The binder covers a mostly helical face of a bacterial plasmid stabilization protein, where aromatic and aliphatic side chains lie among lysines and glutamates, and it reaches the target's N-terminus. It is an antibody Fv, with VH and VL each numbered sequentially. Residues without a chain label belong to the target.

Target: MFQLIFTESYFKKEKTFLKKHNELTDKYKNILKLLELNPNHPSLKLHKLQGKFQDKYAISLTYSYRILLSFAVVENEILLIDIGNHEDVY

Starting Fv: VH: EVKLEESGGGLVQPGGSMKLSCVASGIFFSGPPMSWVRQSPEKGLEWVAEIERETFGSATHYAASVKGRFTISRDDSKSSVYLQMNNLRPEDTGIYYCTTTIGGYGRIDYWGQGTSLTVSS VL: DIVLTQSPASLAVSLGQRATISCRASESVEEYGVNFLNWFQQRPGQPPKLLIYAASKLASGVPARFSGSGSGTDFSLNIHPMEEDDTAMYFCQQILKLPFTFGGGTKLEIK

This is the structural model for those sequences.
């Protein structure tokens, strides 16, 4: 079980994204619930990123949209970093 | 450290109104949902109201016993949440706690000290 | 609404012994393999304090002598060994469905 960390930066990105994609609000709520409970749940498609996003992970919100995150080393915390189109987040 | 501090309780006559306030510190206030929970000897702990994150439109939810009489609101610039209580009844008497969840989804990690409300007929 | 029934209403336990408190839900509080059930401790004159979340997960700073178990509709809080500071009211709470509901409480004291 993980604690999700919302920063002011992520909050602004989340707000912008959901304002543009308000139809995804319920799906987004469910994805955050799964992420807190089991980040390895198959529907999240959690995968580690390479290159300039070293030590970062992404999960799928939809086929087109992703959430960028990282894990804290010492505690069961997940830092939410970015949300958006696959091409814009990576 | 997260700290929640309630104020505004007191003695009020049936049919009267009261506004409770809660000031939060130690968290990014615009992130978490905020709730009110009350406690009385006869009914125990009772969830009263919740206001969701701003990104979820600050949607509000109420217990059936208070719906239409109570209004929860938030002012993120003041790191505050409020409970406006109208048409108060003796059964609304109790200690009112401001609560918040860290990690979302109803897990209440933090409670204020509580503020006492007495509705005396 | 999901009704939570705690038993016993009152329990006296000798120092060093095991205290067991039950919580039964009127319908399952399990979804996605997670049980949405919390346990709280309330000492006299204090607000409730989270002990256990997700039925079995220990909250930060809570001693290992507290443990939770169960799934679906039947849950237990265990305290072993019982210490003097454990004299309190204990409540379960479900957070699966609004309205979130609490058990009626169990008064635990030293025998």
């Amino acid at each position: 079980m993980f604690q999700l960390i919302f920063t002011e930066s992520y909050f602004k990105k989340e707000k912008t994204f959901l304002k543009k994609h308000n139809e995804l609000t319920d799906k987004y709520k469910n994805i955050l619930k799964l992420l807190e409970l089991n980040p390895n749940h198959p529907s999240l498609k959690l995968h580690k990123l390479q290159g300039k996003f070293q030590d970062k992970y992404a999960i799928s919100l939809t086929y087109s949209y992703r959430i960028l995150l990282s894990f804290a080393v010492v505690e069961n915390e997940i830092l939410l970093i970015d949300i958006g189109n696959h091409e814009d987040v990576y | 450290e997260v700290k929640l501090e309630e104020s505004g309780g007191g003695l009020v006559q049936p049919g009267g109104s009261m506004k409770l306030s809660c000031v939060a510190s130690g968290i990014f206030f615009s992130g978490p949902p905020m709730s009110w929970v009350r406690q009385s000897p006869e009914k125990g702990l009772e969830w009263v109201a919740e206001i969701e994150r701003e990104t979820f439109g600050s949607a509000t939810h109420y217990a059936a016993s208070v719906k239409g009489r109570f209004t929860i609101s938030r002012d993120d610039s003041k790191s505050s949440v409020y409970l406006q209580m109208n048409n108060l009844r003796p059964e609304d008497t109790g200690i009112y706690y401001c609560t918040t969840t860290i990690g979302g989804y109803g897990r209440i990690d933090y409670w204020g000290q509580g503020t006492s409300l007495t509705v005396s007929s | 609404d999901i009704v939570l029934t705690q038993s016993p209403a009152s329990l006296a336990v000798s120092l060093g012994q095991r205290a067991t408190i039950s919580c039964r839900a009127s319908e399952s509080v399990e979804e996605y393999g997670v049980n949405f059930l919390n346990w709280f401790q309330q000492r006299p004159g204090q607000p409730p304090k989270l002990l256990i979340y997700a039925a079995s997960k220990l909250a930060s700073g809570v001693p290992a002598r507290f443990s939770g178990s169960g799934s679906g509709t039947d849950f237990s809080l265990n305290i072993h060994p019982m210490e003097e500071d454990d004299t309190a009211m204990y409540f379960c709470q479900q957070i699966l469905k609004l309205p979130f509901t609490f058990g009626g409480g169990t008064k635990l004291e030293i025998k």

At the start, VH Phe28 and VH Ser30 rest against target Phe11. In CDR-H2, VH Glu52, VH Arg53 and VH Glu54 form salt bridges with Lys29, Glu14 and Lys15, respectively. VH Tyr105 and CDR-L1 share the stretch from Lys29 to Leu37.

Every structure here is predicted, and every outcome is calculated from its interface rather than measured. Each trial mutates the incumbent, the best design so far, and is compared with it.

## Trial 1: VH Thr55Val

VH Thr55Val leaves predicted affinity about level, so the starting design remains the incumbent. This CDR-H2 threonine touches Phe11, Glu14 and Lys15 and hydrogen-bonds to Glu14. Valine, with a methyl in place of the hydroxyl, meets Leu18 instead. The new hydrophobic contact may roughly repay what is lost.

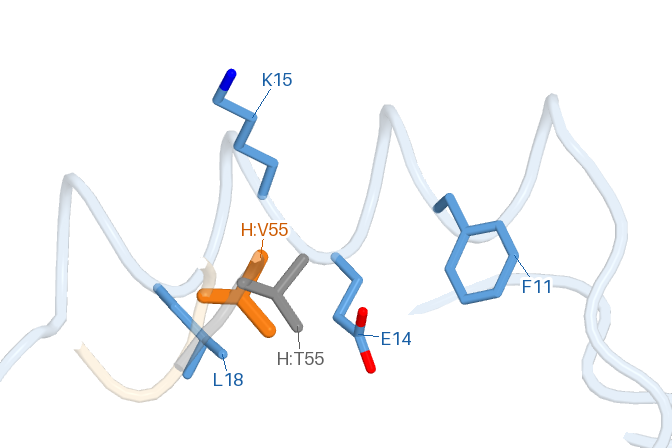
VH Thr55Val beside Phe11, Glu14, Lys15 and Leu18, with the old side chain gray, the new one orange and target residues blue. These views use one predicted model apiece and draw its polar contacts as dashes; the description keeps to bonds found in a majority of the models.

## Trial 2: VL Phe36Leu

With VL Phe36Leu, predicted affinity rises sharply, and the variant becomes the incumbent. The CDR-L1 phenylalanine lies against Lys33 and Leu37, whereas leucine meets Met1. VL Val34 and VL Ala54 also reach Met1 as VL Tyr53 leaves it, and VL Tyr32 gains Leu37. The smaller side chain plausibly lets VL settle around the flexible, nonpolar methionine.

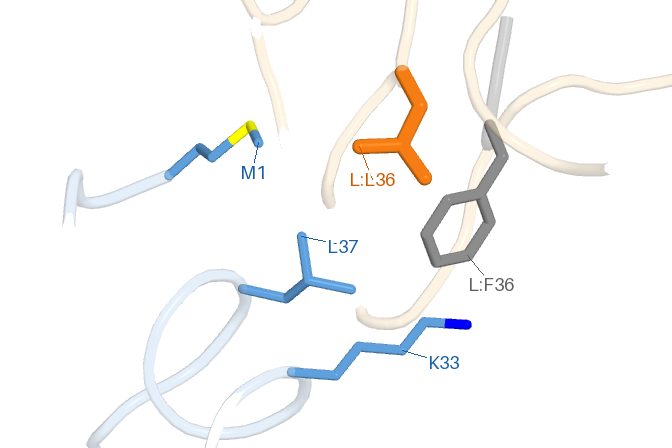
VL Phe36Leu with target Met1, Lys33 and Leu37.

## Trial 3: VH Gly106Ser

VH Gly106Ser ranks about the same and is not kept. The CDR-H3 glycine has no lasting contact, while serine touches Met1 and hydrogen-bonds to Glu36. A new hydrogen bond can bring little, perhaps because both partners must first shed water.

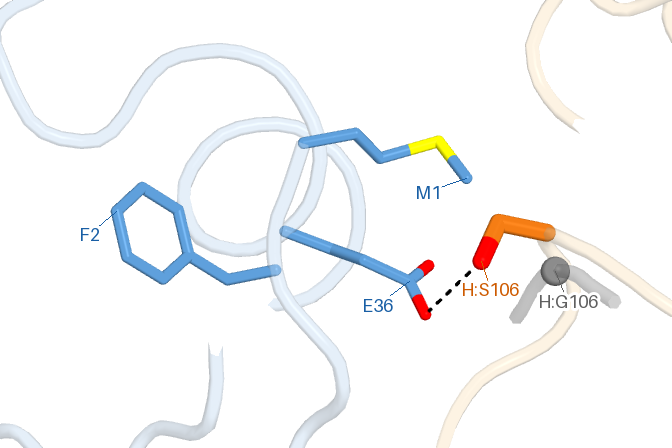
VH Gly106Ser with target Met1, Phe2 and Glu36.

## Trial 4: VH Phe56Tyr

The calculation is essentially indifferent to VH Phe56Tyr, and the incumbent stays. Either ring at this CDR-H2 position lies against Tyr28 and Lys29, although tyrosine gives up Leu32. The added hydroxyl seems tolerated without being useful.

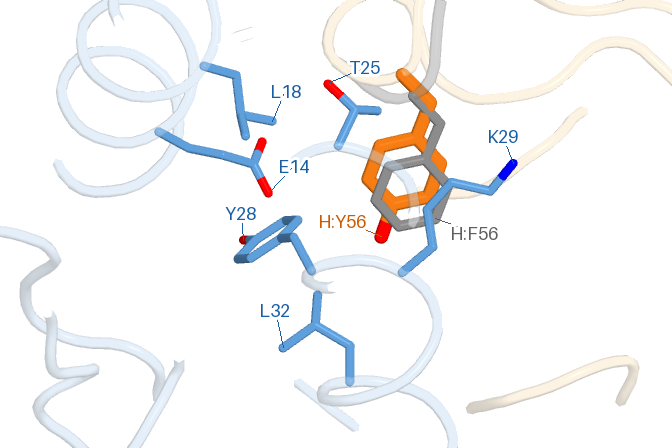
VH Phe56Tyr among target residues including Tyr28, Lys29 and Leu32.

## Trial 5: VH Asp109Gly

VH Asp109Gly is computed to be roughly neutral and is set aside. The CDR-H3 aspartate only grazes Gln3, and glycine makes no persistent contact, suggesting that this charge contributes little to the interface.

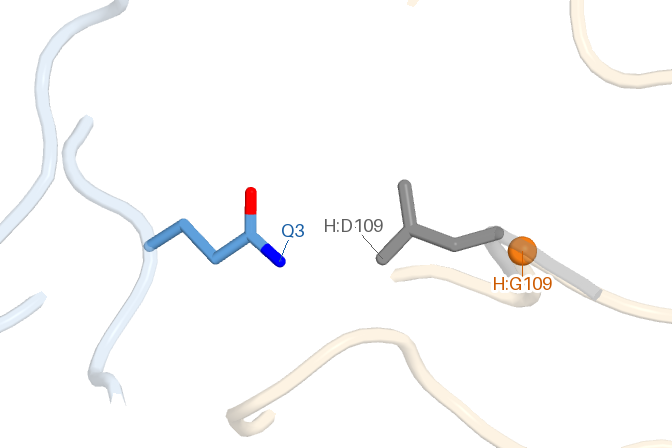
VH Asp109Gly near target Gln3.

## Trial 6: VH Gly106Ala

Predicted affinity hardly moves with VH Gly106Ala, so glycine stays. Alanine brushes Met1 and Glu36, while VL Tyr32 loses His41. Taken with the serine result, this suggests room for a small side chain but little reward for one.

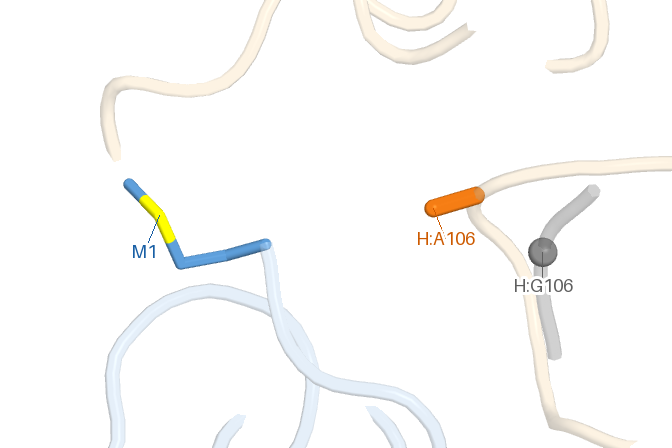
VH Gly106Ala near target Met1.

## Trial 7: VH Thr55Phe

VH Thr55Phe is strongly disfavored by the calculation and is dropped. Phenylalanine retains only Lys15, losing Phe11 and the hydrogen bond to Glu14. Farther away, the VH Tyr105 backbone loses its bond to Glu36, and VL Val34 and VL Ala54 leave Met1. Since valine gives up the Glu14 bond without penalty, the likelier cause is a bulky ring that shifts the binder.

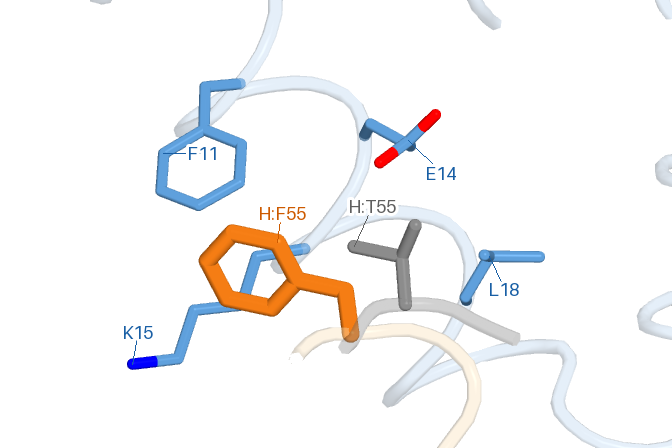
VH Thr55Phe with target Phe11, Glu14, Lys15 and Leu18.

## Trial 8: VH Ser30Ala

VH Ser30Ala ranks alongside the incumbent and does not replace it. Serine and alanine both contact Phe11 from CDR-H1, so the hydroxyl appears dispensable.

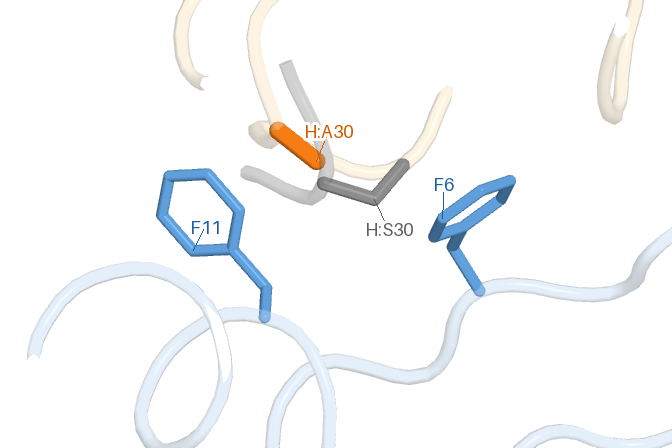
VH Ser30Ala with target Phe6 and Phe11.

## Trial 9: VH Ser30Ala/Thr101Lys/Gly104Trp

VH Ser30Ala/Thr101Lys/Gly104Trp ranks higher, and all three mutations carry forward. In CDR-H3, VH Gly104 only skims Glu36. Tryptophan spreads across Lys29, Leu32, Lys33 and Glu36, and its backbone hydrogen-bonds to Glu36. Lysines have long hydrocarbon stems, so even a charged helix can offer a good surface for an indole ring.

VH Ala30 still touches Phe11, and neither residue at VH position 101 holds a target contact. Tryptophan is thus a plausible source of the gain, but no variant isolates it, and the new lysine could influence the loop's shape.

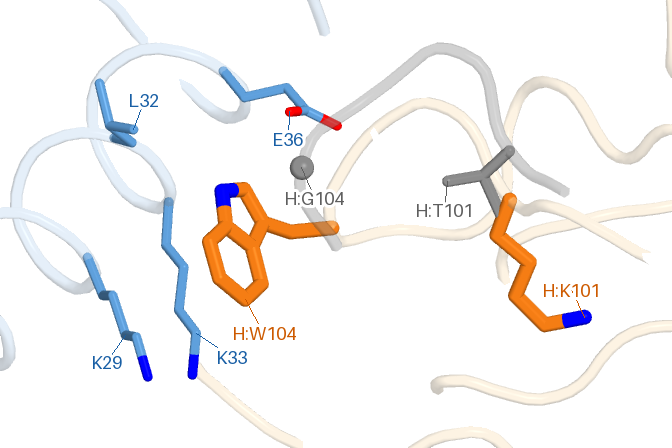
VH Gly104Trp and VH Thr101Lys with target Lys29, Leu32, Lys33 and Glu36, the old binder superimposed on the new pose.

## Trial 10: VH Phe28Met/Ile102Phe/Gly103Leu

Predicted affinity falls with VH Phe28Met/Ile102Phe/Gly103Leu, and the incumbent stands. VH Phe28 lies against Phe6, Thr7, Glu8 and Phe11, none of which methionine holds. In CDR-H3, the new phenylalanine only grazes Gln3, as isoleucine does, while the leucine gains Gln3 and Leu4. Losing the CDR-H1 ring may outweigh that gain, though the three effects cannot be separated.

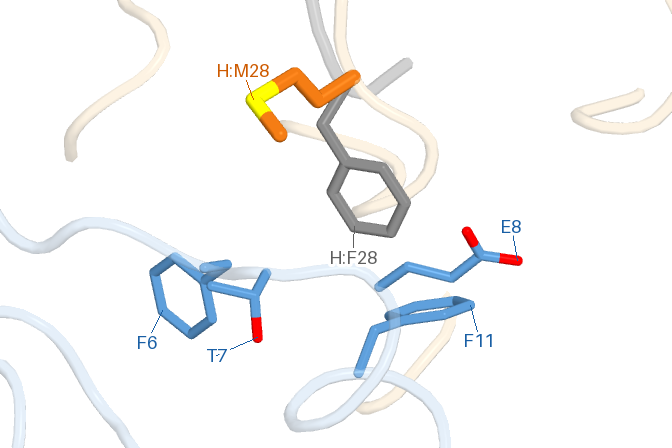
VH Phe28Met with target Phe6, Thr7, Glu8 and Phe11.

## Trial 11: VH Thr55Val

On the present incumbent, VH Thr55Val is computed to be favorable and is kept. Valine trades Phe11 and the Glu14 hydrogen bond for Leu18, retaining Lys15. The salt bridge from VH Glu54 to Lys15 disappears. However, VH Ile102 and VH Arg107 gain backbone hydrogen bonds with Gln3, and VH Arg107 pairs with Glu75.

The same mutation is neutral in trial 1. The intervening mutations may now allow a shift that engages CDR-H3 more fully, a reminder that a substitution's value depends on its background.

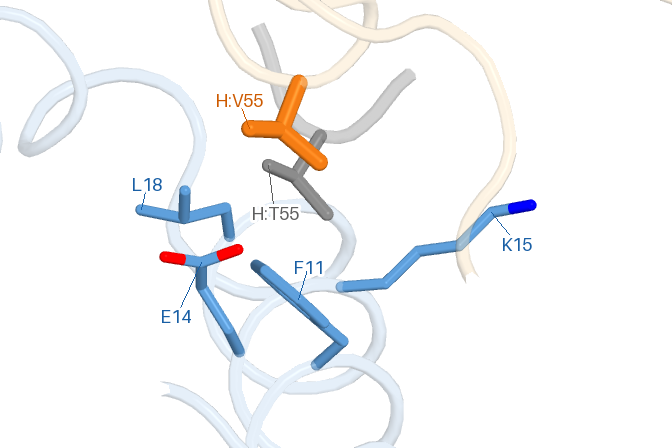
VH Thr55Val with target Phe11, Glu14, Lys15 and Leu18.

## Trial 12: VH Glu52Arg/Phe56Tyr with VL Val34Thr

VH Glu52Arg/Phe56Tyr with VL Val34Thr ranks far lower and is discarded. The variant cannot be placed reliably on the target, so its contacts are unknown. In the incumbent, VH Glu52 pairs with Lys29, and VL Val34 touches Met1 and Leu37. Arginine would put like charges together, and threonine would bring a hydroxyl to a nonpolar patch. Either seems more suspect than the tyrosine, which is neutral alone in trial 4.

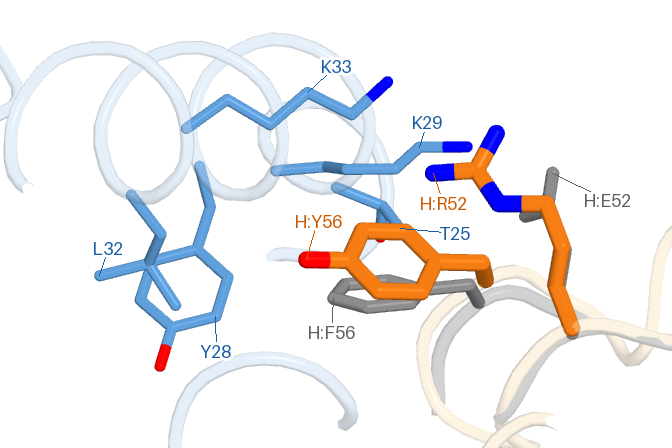
VH Phe56Tyr and VH Glu52Arg with target Thr25, Tyr28, Lys29, Leu32 and Lys33, the variant superimposed on the earlier pose.

## Trial 13: VH Ile102Leu

The calculation disfavors VH Ile102Leu, so isoleucine stays. Both residues make the backbone hydrogen bond with Gln3, but leucine loses the contact with Phe6. Because the two are isomers, the position of the branch probably matters more than size.

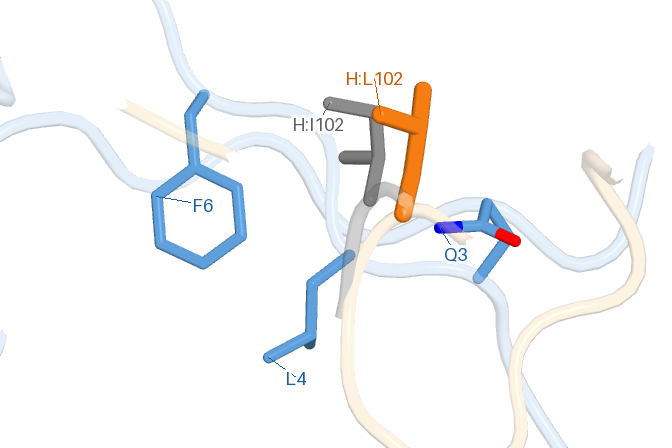
VH Ile102Leu with target Gln3, Leu4 and Phe6.

## Trial 14: VH Val55Pro/Trp104Lys/Tyr105Phe

With VH Val55Pro/Trp104Lys/Tyr105Phe, predicted affinity falls steeply, and the incumbent is retained. VH positions 104 and 105 leave the helix and lose their backbone bonds to Glu36. The lysine merely brushes Gln3 and Glu75, and the phenylalanine Glu75 and Asn76. Proline contacts Phe11, Glu14 and Lys15 but loses Leu18. Repulsion of the new lysine by Lys29 and Lys33 could explain the displacement, although any of the mutations may contribute.

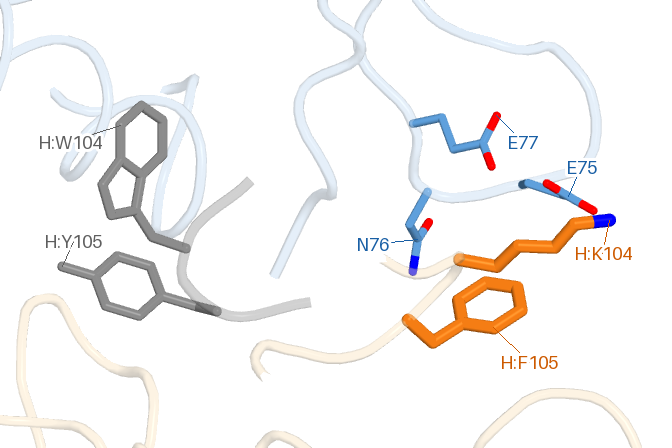
VH Tyr105Phe and VH Trp104Lys with target Glu75, Asn76 and Glu77, the old binder superimposed on the new pose.

## Trial 15: VH Gly31Arg

VH Gly31Arg is computed to be highly unfavorable and is not adopted. Where the CDR-H1 glycine has no stable contact, arginine forms a salt bridge with Glu8 and leans on Phe11. Yet VH Arg53 loses Phe11, and the backbone bonds from VH Ile102 to Gln3 and from VH Tyr105 to Glu36 vanish. Accommodating the long side chain appears to pull CDR-H3 out of position.

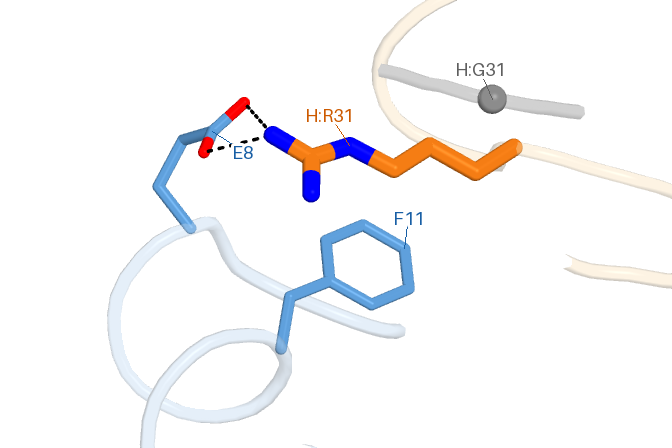
VH Gly31Arg with target Glu8 and Phe11, the old binder superimposed on the new pose.

## What the target asks of a binder

The best design is that of trial 11, carrying VH Ser30Ala/Thr55Val/Thr101Lys/Gly104Trp and VL Phe36Leu. It ranks far higher than the start, and its interface is predicted with confidence.

Final Fv: VH: EVKLEESGGGLVQPGGSMKLSCVASGIFFAGPPMSWVRQSPEKGLEWVAEIEREVFGSATHYAASVKGRFTISRDDSKSSVYLQMNNLRPEDTGIYYCTTKIGWYGRIDYWGQGTSLTVSS VL: DIVLTQSPASLAVSLGQRATISCRASESVEEYGVNLLNWFQQRPGQPPKLLIYAASKLASGVPARFSGSGSGTDFSLNIHPMEEDDTAMYFCQQILKLPFTFGGGTKLEIK

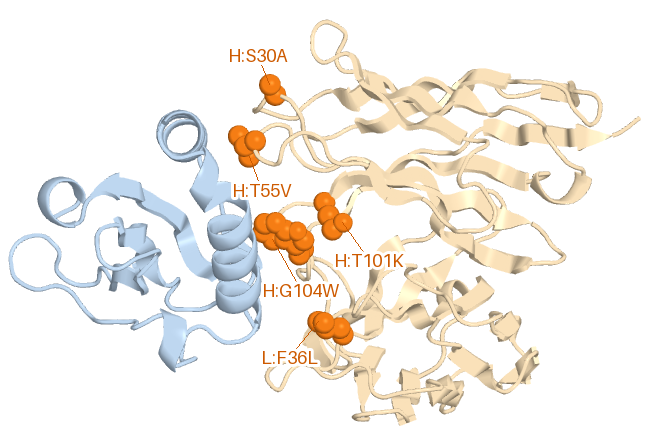
The final complex, with the target pale blue, the binder pale orange and side chains that differ from the start as orange spheres.

The predictions favor aromatic rings along the target helix from Thr25 to Leu37, supplied by VH Phe56, VH Trp104, VH Tyr105 and VL Tyr32. Near Met1 they prefer leucine to phenylalanine at VL position 36. They also favor isoleucine at VH position 102 against Phe6 and, in the final background, a compact valine at VH position 55 against Lys15 and Leu18.

The favored interface keeps VH Phe28 on Phe11 and the CDR-H3 backbone bonds to Gln3 and Glu36. Its charges are complementary, pairing VH Glu52 with Lys29, VH Arg53 with Glu14, and VH Arg107 with Glu75 and Glu77.

The predictions disfavor a large ring at VH position 55 and arginine at VH position 31. Combined mutations suggest, less firmly, avoiding positive charge opposite Lys29 and Lys33 and keeping the rings at VH positions 28 and 104. Small side chains at VH positions 30 and 106 appear interchangeable, and a new local contact seems a poor trade when it costs CDR-H3 its backbone hydrogen bonds.